Mutations of an antibody Fv modelled against bacterial TsaE

The surface covered by the binder was a strongly acidic, largely helical patch of the bacterial tRNA threonylcarbamoyladenosine biosynthesis protein TsaE, with leucines and aromatic residues among its carboxylates. Structures and outcomes alike were computed rather than measured, each mutant being judged by its modelled interface.

Target sequence: MPSESFTTNAPAETQAFGRRLAALLRPGAVVGLIGQLGSGKTCLVQSVCEAVGVTEHVTSPTFILINEYNGIGAGGRSLPVYHFDLYRLMGEEELLDLGCEDYFYGQGVCLVEWADMAGDLLPEDHTSIQIEHAGENVRHFNVRWGRLAADV

Starting Fv: VH: QVQLQQPGAELVRPGASVKLSCKASGYTNTRGGINWFKQRPDQGLEWIGRISPQSGVTHYNQKFKDKAILTVDRSSSTAYMQLSSLTSEDSAVYYCTRREILQETGKLYDYWGQGTSVTVSS VL: DVVMTQTPLSLPVSLGDQASISCRSSQTLQRIDGQARLHWYLQKPGQSPKLLIYKNSNRASGVPDRFSGSGSGTDFTLKISRVEAEDLGVYFCSQGFKFLKTFGGGTKLEIK

Co-folded model of the target and the binder:
Amino acid sequence: MPSESFTTNAPAETQAFGRRLAALLRPGAVVGLIGQLGSGKTCLVQSVCEAVGVTEHVTSPTFILINEYNGIGAGGRSLPVYHFDLYRLMGEEELLDLGCEDYFYGQGVCLVEWADMAGDLLPEDHTSIQIEHAGENVRHFNVRWGRLAADV
Amino acid sequence: QVQLQQPGAELVRPGASVKLSCKASGYTNTRGGINWFKQRPDQGLEWIGRISPQSGVTHYNQKFKDKAILTVDRSSSTAYMQLSSLTSEDSAVYYCTRREILQETGKLYDYWGQGTSVTVSS
Amino acid sequence: DVVMTQTPLSLPVSLGDQASISCRSSQTLQRIDGQARLHWYLQKPGQSPKLLIYKNSNRASGVPDRFSGSGSGTDFTLKISRVEAEDLGVYFCSQGFKFLKTFGGGTKLEIK
Repeated sequence: MPSESFTTNAPAETQAFGRRLAALLRPGAVVGLIGQLGSGKTCLVQSVCEAVGVTEHVTSPTFILINEYNGIGAGGRSLPVYHFDLYRLMGEEELLDLGCEDYFYGQGVCLVEWADMAGDLLPEDHTSIQIEHAGENVRHFNVRWGRLAADV
Repeated sequence: QVQLQQPGAELVRPGASVKLSCKASGYTNTRGGINWFKQRPDQGLEWIGRISPQSGVTHYNQKFKDKAILTVDRSSSTAYMQLSSLTSEDSAVYYCTRREILQETGKLYDYWGQGTSVTVSS
Repeated sequence: DVVMTQTPLSLPVSLGDQASISCRSSQTLQRIDGQARLHWYLQKPGQSPKLLIYKNSNRASGVPDRFSGSGSGTDFTLKISRVEAEDLGVYFCSQGFKFLKTFGGGTKLEIK
């Protein structure tokens, strides 16, 4: 099954999904996050980063587009983590000017907030996670696993 | 500081191929790509495509997908564009370019080679 | 493809005149609350294009303040407040909203 849908009813459940997602990530994985402001995209990124051993403070890179962190993958090997926030992306050219293809087709993990802003620049088989605000502590998730589907 | 070196001219016969070079130096950021543009004497610029030296990933303008092949040689920091099945419509100046952006400020630096004039002549 | 239309094709001026060049796009070049991804270049005879204005209104390094860009959505203008001899050449607009880069056809600024 290349996709799944589920609901979380507390921030802790979203964090649990973040740990599950982190366990599936491989070098070269690209995860696009789509949802309204306040839907929990950054919270999910923080949970994934924590699960892969990132010790830096993870915040949305609002004045720059890309933050780079050092994580630890399977077997204790270094796993670069690239956190994109495309909320303020003004056009696709800007992402190319930053060399987005070197991240998306590289050996790290890309966590891309506001991924719909990237248009066709994302790999065709990237993981897409749509998060909808559905209540006070309620979020609906729609996940298209893409390449990671074999590991779900 | 960024420099893009291109040969000045190429004279080629119709039906032949030509491989244009673009040697890059002086940049501090290894990420990003080399763009290629076509300019005929009384016409505007057309984007042909780009290639990332680091990843080898290419993006093409659909118009040029059967005309141009972009490659890189990382060991010499040189990008190449091969143009095939040349006709008089391929006579133009071809530029390679590179952009760099400072994330902190959004400031854009735009570097252009001096261009290679390709003349397709019987 | 985003089509860029420049007017006029030729703009004869006297030195010291104000000049105004128009660029229109076939679709918006900006998000509702963002800067337009519209750039201006000058190409002097025998030279490669040089960036003048990026993101509609930001002057590139070394560009005099007599150059200014304005506009929004699909309609943009480059103004030169007092034309100097070094300003003569061909002006191009281009867009960076979509990754498929496209240019206007050019406007030649020349002496009357």

Numbering runs sequentially along each chain rather than following an antibody scheme. Binder residues are labelled heavy or light, and unlabelled residues belong to the target. Initially the heavy chain covered Asp97, Glu101 and Asp102, while CDR-L3 lay against Glu92 and Glu93. Each mutant was made from, and compared with, the best design so far, termed the reference.

1. Light R31K and G96K were introduced together. In CDR-L1, light Arg31 had rested on Met117; in CDR-L3, light Gly96 had made a backbone-to-backbone hydrogen bond with Glu93. The predicted effect on binding was a large reduction, and the mutant could not be placed reliably on the target. A lysine may not have fitted where the backbones met, although neither mutation was tested alone.

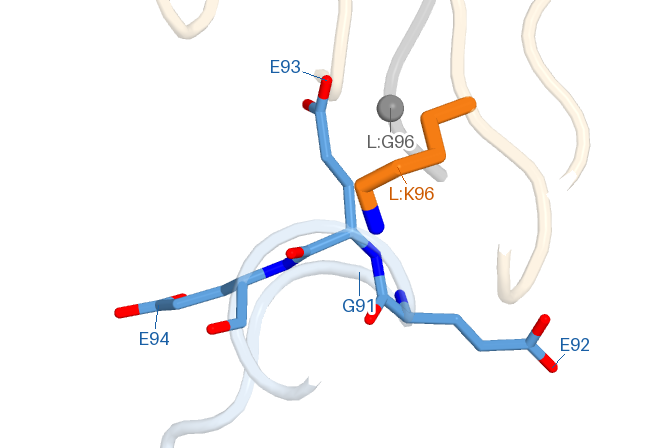
Light G96K overlaid on the reference pose near Gly91, Glu92, Glu93 and Glu94, with the old side chain gray, the new one orange and target residues blue. Here and below, any dashes link polar atoms that lie close in one sampled model; the discussion ignores those that don't recur across predictions.

2. Heavy R31D was paired with heavy S55R. Heavy Arg31 (CDR-H1) had formed a salt bridge with Glu68 and both packed against and hydrogen-bonded to Tyr103, while heavy Ser55 (CDR-H2) had hydrogen-bonded to Asp102. For this binder, the pair was predicted to be roughly binding-neutral and was not retained. The aspartate only grazed Asp97, but the new arginine formed a salt bridge with Asp102, perhaps offsetting the lost contacts.

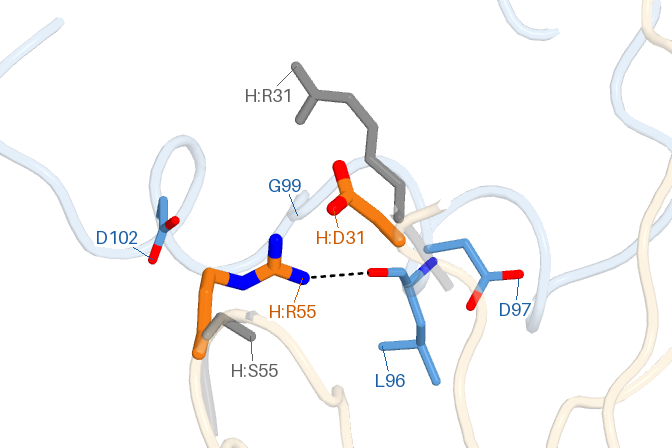
Heavy R31D and S55R near Leu96, Asp97, Gly99 and Asp102, with the reference overlaid on the mutant pose.

3. Heavy Q103Y accompanied light G96N. Heavy Gln103 (CDR-H3) had lain against Ile64 and Leu98 and hydrogen-bonded to the backbone of Leu65 and Ile66; light Gly96 had bonded to the Glu93 backbone. Swapping in these residues was expected to leave a much weaker binder, and no dependable pose emerged. Both added bulk at close contacts, so either could have caused crowding.

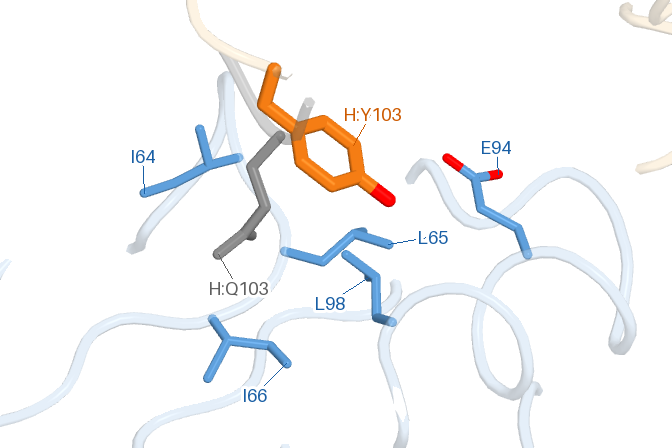
Heavy Q103Y overlaid on the reference pose, with Ile64, Leu65, Ile66, Glu94 and Leu98.

4. Heavy S52N and Q103F were combined. Heavy Ser52 (CDR-H2) had touched Glu101 and hydrogen-bonded to Asp102, and heavy Gln103 had reached the Ile64 loop and Leu98. In the computational screen, the pair was predicted to weaken binding greatly. The pose was again too uncertain to read. A rigid ring may have suited heavy position 103 poorly, though the larger residue at heavy 52 could equally have been responsible.

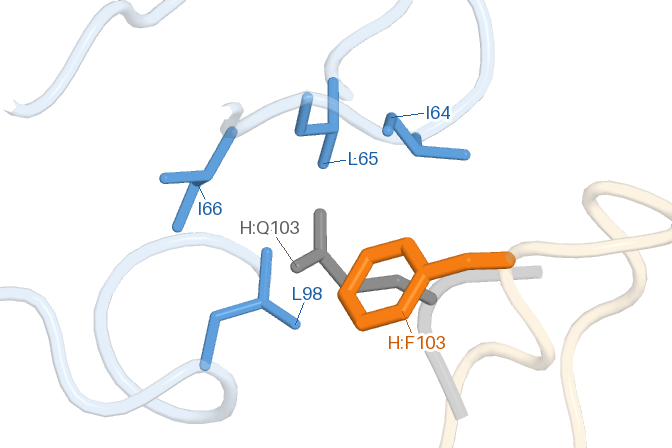
Heavy Q103F with Ile64, Leu65, Ile66 and Leu98.

5. Heavy L108G was made with light G96Q. Heavy Leu108 (CDR-H3) had only brushed Asp97, while light Gly96 had met the Glu93 backbone. In predicted binding, the mutant was far inferior to the reference. The new glycine made no consistent contact, and the glutamine lay against Met90. The Fv shifted, with heavy Arg50 exchanging Glu101 for Asp97 as its salt-bridge partner. Plausibly the glutamine prevented the close backbone approach, though the glycine might also have loosened CDR-H3.

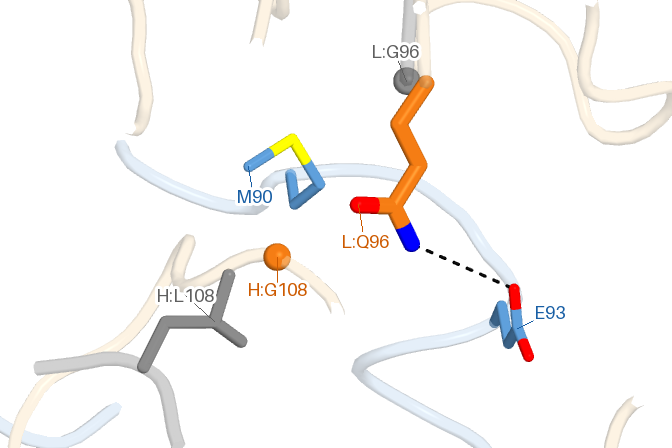
Light G96Q and heavy L108G with Met90 and Glu93, the reference being overlaid on the mutant pose.

6. Heavy R99Y was paired with light G34F. Heavy Arg99 (CDR-H3) had formed salt bridges with Glu93 and Asp97, whereas light Gly34 (CDR-L1) had no lasting target contact. The computed effect on binding was a reduction. The tyrosine lay on Asp97 without those bridges, and the phenylalanine met Arg88 and Met90. Heavy Ile101 lost Leu98 and heavy Gln103 lost Ile64, suggesting that the added bulk disturbed CDR-H3.

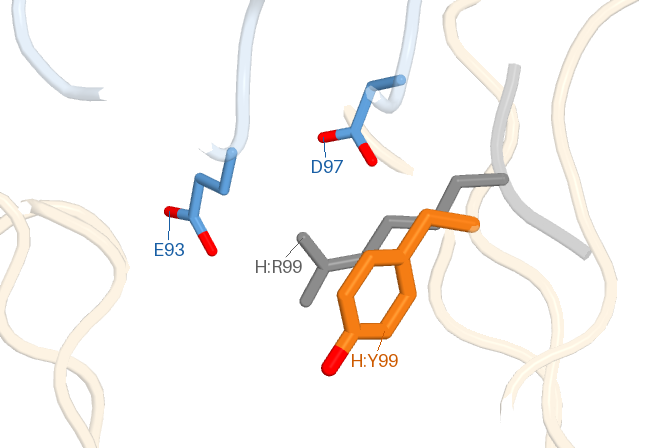
Heavy R99Y with Glu93 and Asp97.

7. Heavy R50K and S52H both altered CDR-H2. Heavy Arg50 had packed against Leu96, hydrogen-bonded to its backbone and formed a salt bridge with Glu101; heavy Ser52 had contacted Glu101 and Asp102. The pair was predicted to hinder binding severely. Both replacements kept the polar bonds, but the packing on Leu96 disappeared, as did contacts from heavy Arg31 and heavy Gln54. These losses hinted at a poorer fit but did not fully explain so large a drop.

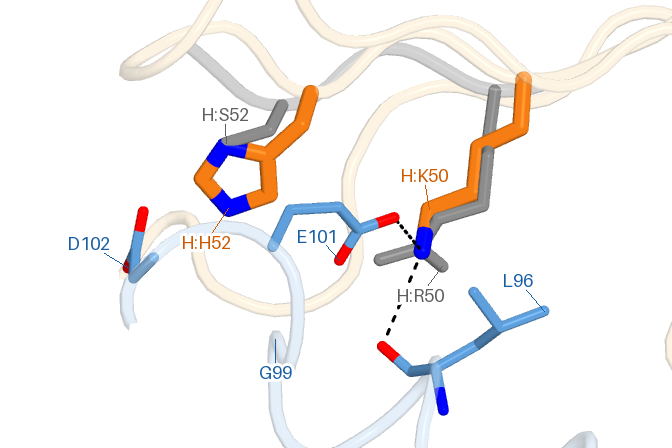
Heavy R50K and S52H with Leu96, Gly99, Glu101 and Asp102.

8. Heavy S52T was combined with heavy I101T. Heavy Ser52 had hydrogen-bonded to Asp102, and heavy Ile101 (CDR-H3) had packed against Asp97 and Leu98. Swapping in the threonines was expected to leave a weaker binder. Heavy Thr52 bonded to Glu101 instead, and heavy Thr101 scarcely reached Asp97. The redirected hydroxyl, the loss of hydrophobic cover on Leu98, or both probably accounted for this.

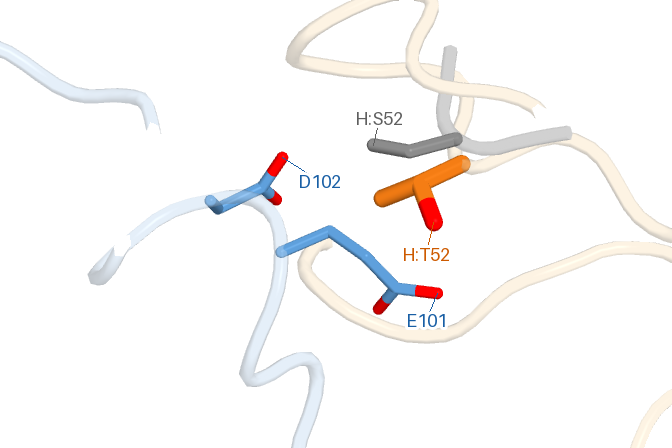
Heavy S52T with Glu101 and Asp102.

9. Heavy Q103N accompanied light F97L. Heavy Gln103 had contacted the Ile64 loop and Leu98, and light Phe97 (CDR-L3) had made a backbone-to-backbone hydrogen bond with Glu92. The pair was predicted to strengthen binding, and this mutant became the reference. The leucine preserved that bond, which needs no particular side chain, while the asparagine only skimmed Ile64. Light Ile32 gained Tyr87, but heavy Arg31 lost Glu68 and heavy Ile101 lost Leu98, so the contacts offered no clear explanation.

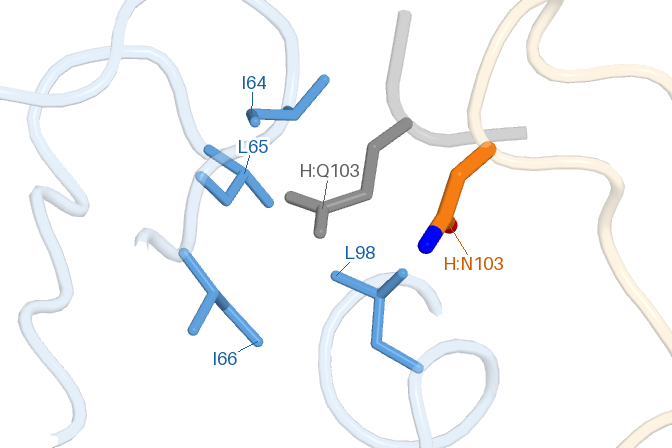
Heavy Q103N with Ile64, Leu65, Ile66 and Leu98.

10. Light R31L was made with light K98N. In the new reference, light Arg31 had packed against Met90 and Met117 and hydrogen-bonded to the Met117 backbone, while light Lys98 (CDR-L3) had grazed Glu92. In modelled binding, the mutant was inferior to the reference. The leucine kept only Met90, the asparagine stayed peripheral, and light Arg37 lost its salt bridges. Removing a hydrogen-bond donor may have unsettled CDR-L1.

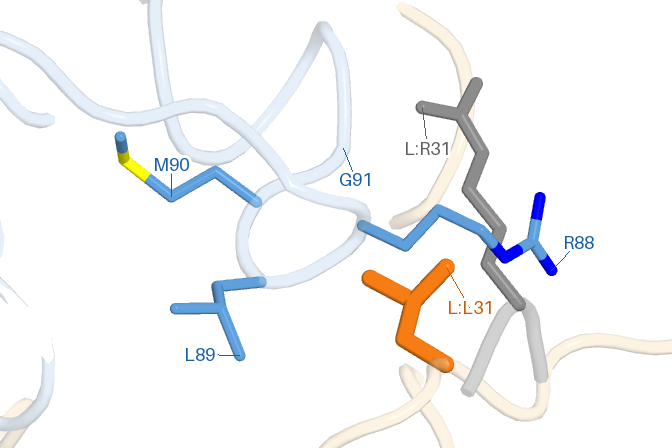
Light R31L with Arg88, Leu89, Met90 and Gly91, the reference being overlaid on the mutant pose.

11. Light R37A and F99L were introduced together. Light Arg37 (CDR-L1) had touched Met90 and Glu94 and formed salt bridges with Glu93 and Asp97. Light Phe99 (CDR-L3) had packed against Glu92 and Leu121, its backbone bonding to Glu92. The predicted effect on binding was an improvement, and both mutations were carried forward. The alanine hardly touched Met90, while the leucine kept the backbone bond and settled on Leu96. Heavy Arg31 regained Glu68 and heavy Ile101 regained Leu98, so the smaller side chains may together have let the Fv seat better.

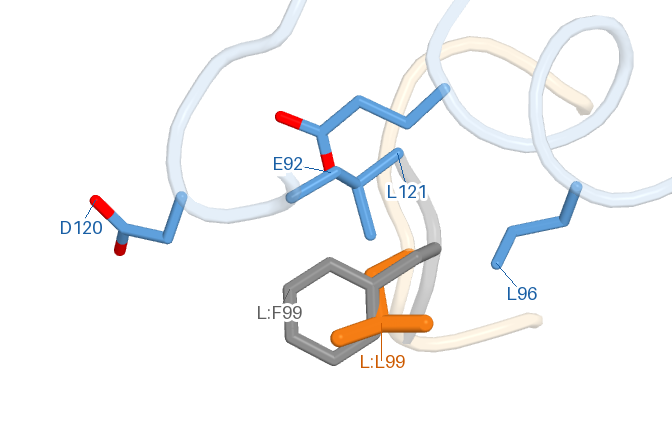
Light F99L with Glu92, Leu96, Asp120 and Leu121.

12. Heavy S52K was paired with light G96I. Heavy Ser52 had contacted Glu101 and Asp102, and light Gly96 had by now bonded to the backbones of both Glu92 and Glu93. The pair was predicted to hinder binding. The Fv moved, leaving the isoleucine on Met90 and the lysine loosely near Leu96, Asp97 and Gly99. Heavy Arg50 found salt bridges with Glu93 and Asp97, but these apparently could not make up for displacing two small, closely fitted residues.

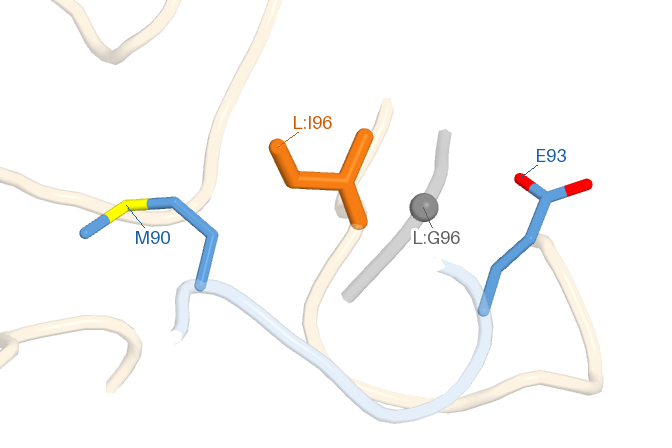
Light G96I with Met90 and Glu93.

13. Heavy R31Y accompanied heavy N103K. Heavy Arg31 had engaged Glu68, Asp102 and Tyr103, whereas heavy Asn103 had only brushed Phe63 and Ile64. Swapping in these residues was expected to leave an about equally good binder, and the reference was kept. The tyrosine maintained packing on Asp102 and Tyr103 while the lysine took over the salt bridge with Glu68, suggesting that either loop could supply this charge.

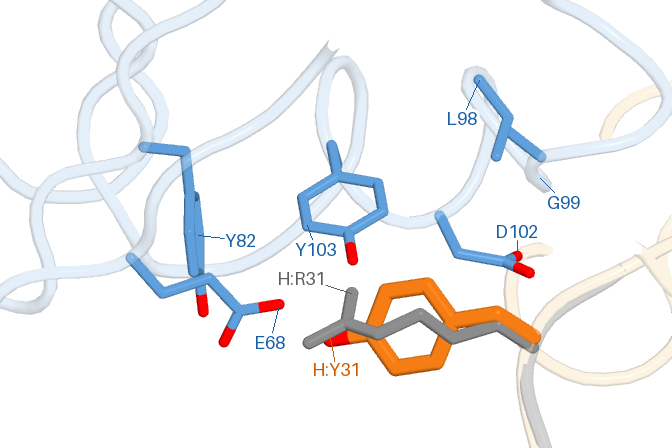
Heavy R31Y with Glu68, Tyr82, Leu98, Gly99, Asp102 and Tyr103.

14. Heavy R99S was combined with light R31N. Heavy Arg99 had formed salt bridges with Glu93 and Asp97; light Arg31 had rested on Met90 and hydrogen-bonded to the backbone of Leu89 and Met90. The pair was predicted to leave binding essentially unchanged and was not adopted. The serine barely reached Asp97, but heavy Ile101 gained a backbone bond to it, possibly in compensation. The asparagine stayed on Met90 and bonded to the Arg88 backbone. Neither arginine therefore appeared indispensable.

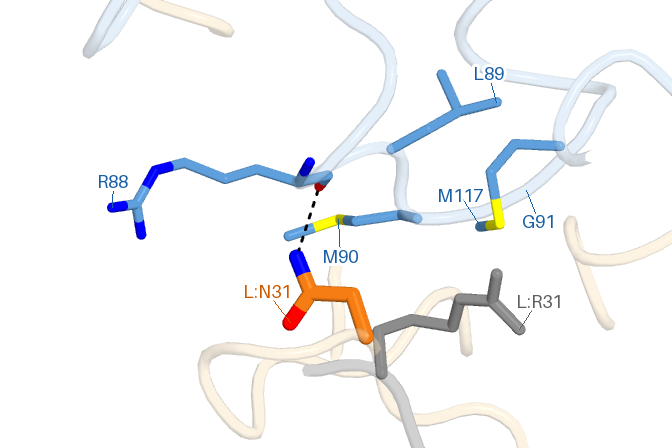
Light R31N with Arg88, Leu89, Met90, Gly91 and Met117.

15. Light R31L was made with light G96T. Light Arg31 had bonded to the backbone of Leu89 and Met90, and light Gly96 to that of Glu92 and Glu93. In predicted binding, the mutant was inferior to the reference. The leucine merely packed against Met90, and the threonine made only glancing contact with Met90, Gly91 and Glu92. The pose shifted and heavy Arg31 lost Glu68, Asp102 and Tyr103, probably because both light-chain positions had given up their hold on the target backbone.

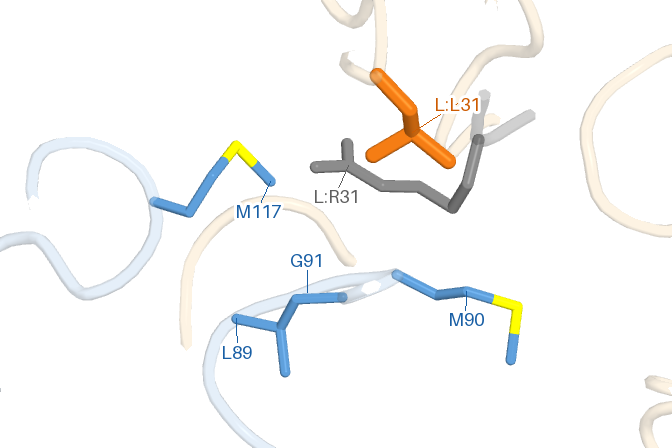
Light R31L with Leu89, Met90, Gly91 and Met117.

The best design overall was mutant 11, carrying heavy Q103N and light R37A, F97L and F99L. It was predicted to bind better than the starting Fv, with a confidently modelled interface.

Final Fv: VH: QVQLQQPGAELVRPGASVKLSCKASGYTNTRGGINWFKQRPDQGLEWIGRISPQSGVTHYNQKFKDKAILTVDRSSSTAYMQLSSLTSEDSAVYYCTRREILNETGKLYDYWGQGTSVTVSS VL: DVVMTQTPLSLPVSLGDQASISCRSSQTLQRIDGQAALHWYLQKPGQSPKLLIYKNSNRASGVPDRFSGSGSGTDFTLKISRVEAEDLGVYFCSQGLKLLKTFGGGTKLEIK

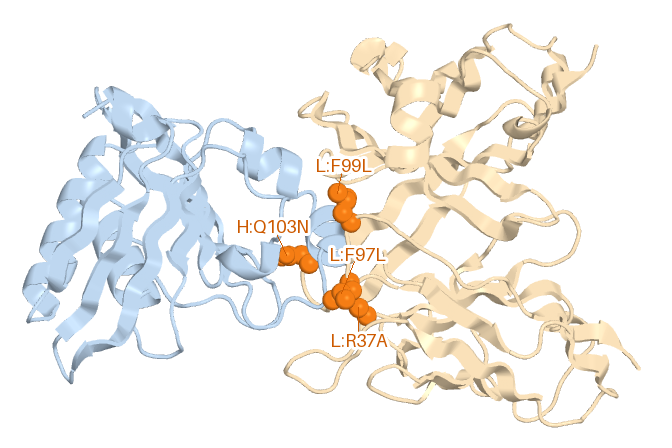
The final complex, with the target pale blue, the binder pale orange and side chains differing from the start shown as orange spheres.

Because all mutations came in pairs, preferences at single positions remained inferences. The predictions favored a close approach of CDR-L3 to Glu92 and Glu93, with glycine at light 96 and leucines at light 97 and 99. At Leu96, Glu101 and Asp102 they favored arginine at heavy 50 and a small serine at heavy 52, with hydrophobic heavy Ile101 covering Leu98 nearby. Light 31 appeared to need a side chain able to hydrogen-bond to the loop around Met90, as arginine and asparagine did.

Despite the target's acidity, individual salt bridges seemed negotiable: mutants lacking arginine at heavy 31 or heavy 99 could match the reference, and the best design had alanine at light 37. The predictions argued against any side chain at light 96, larger residues at heavy 52, aromatic rings at heavy 99 or 103, and leucine at light 31. Overall, they favored close fit and backbone hydrogen bonding over added charge or bulk.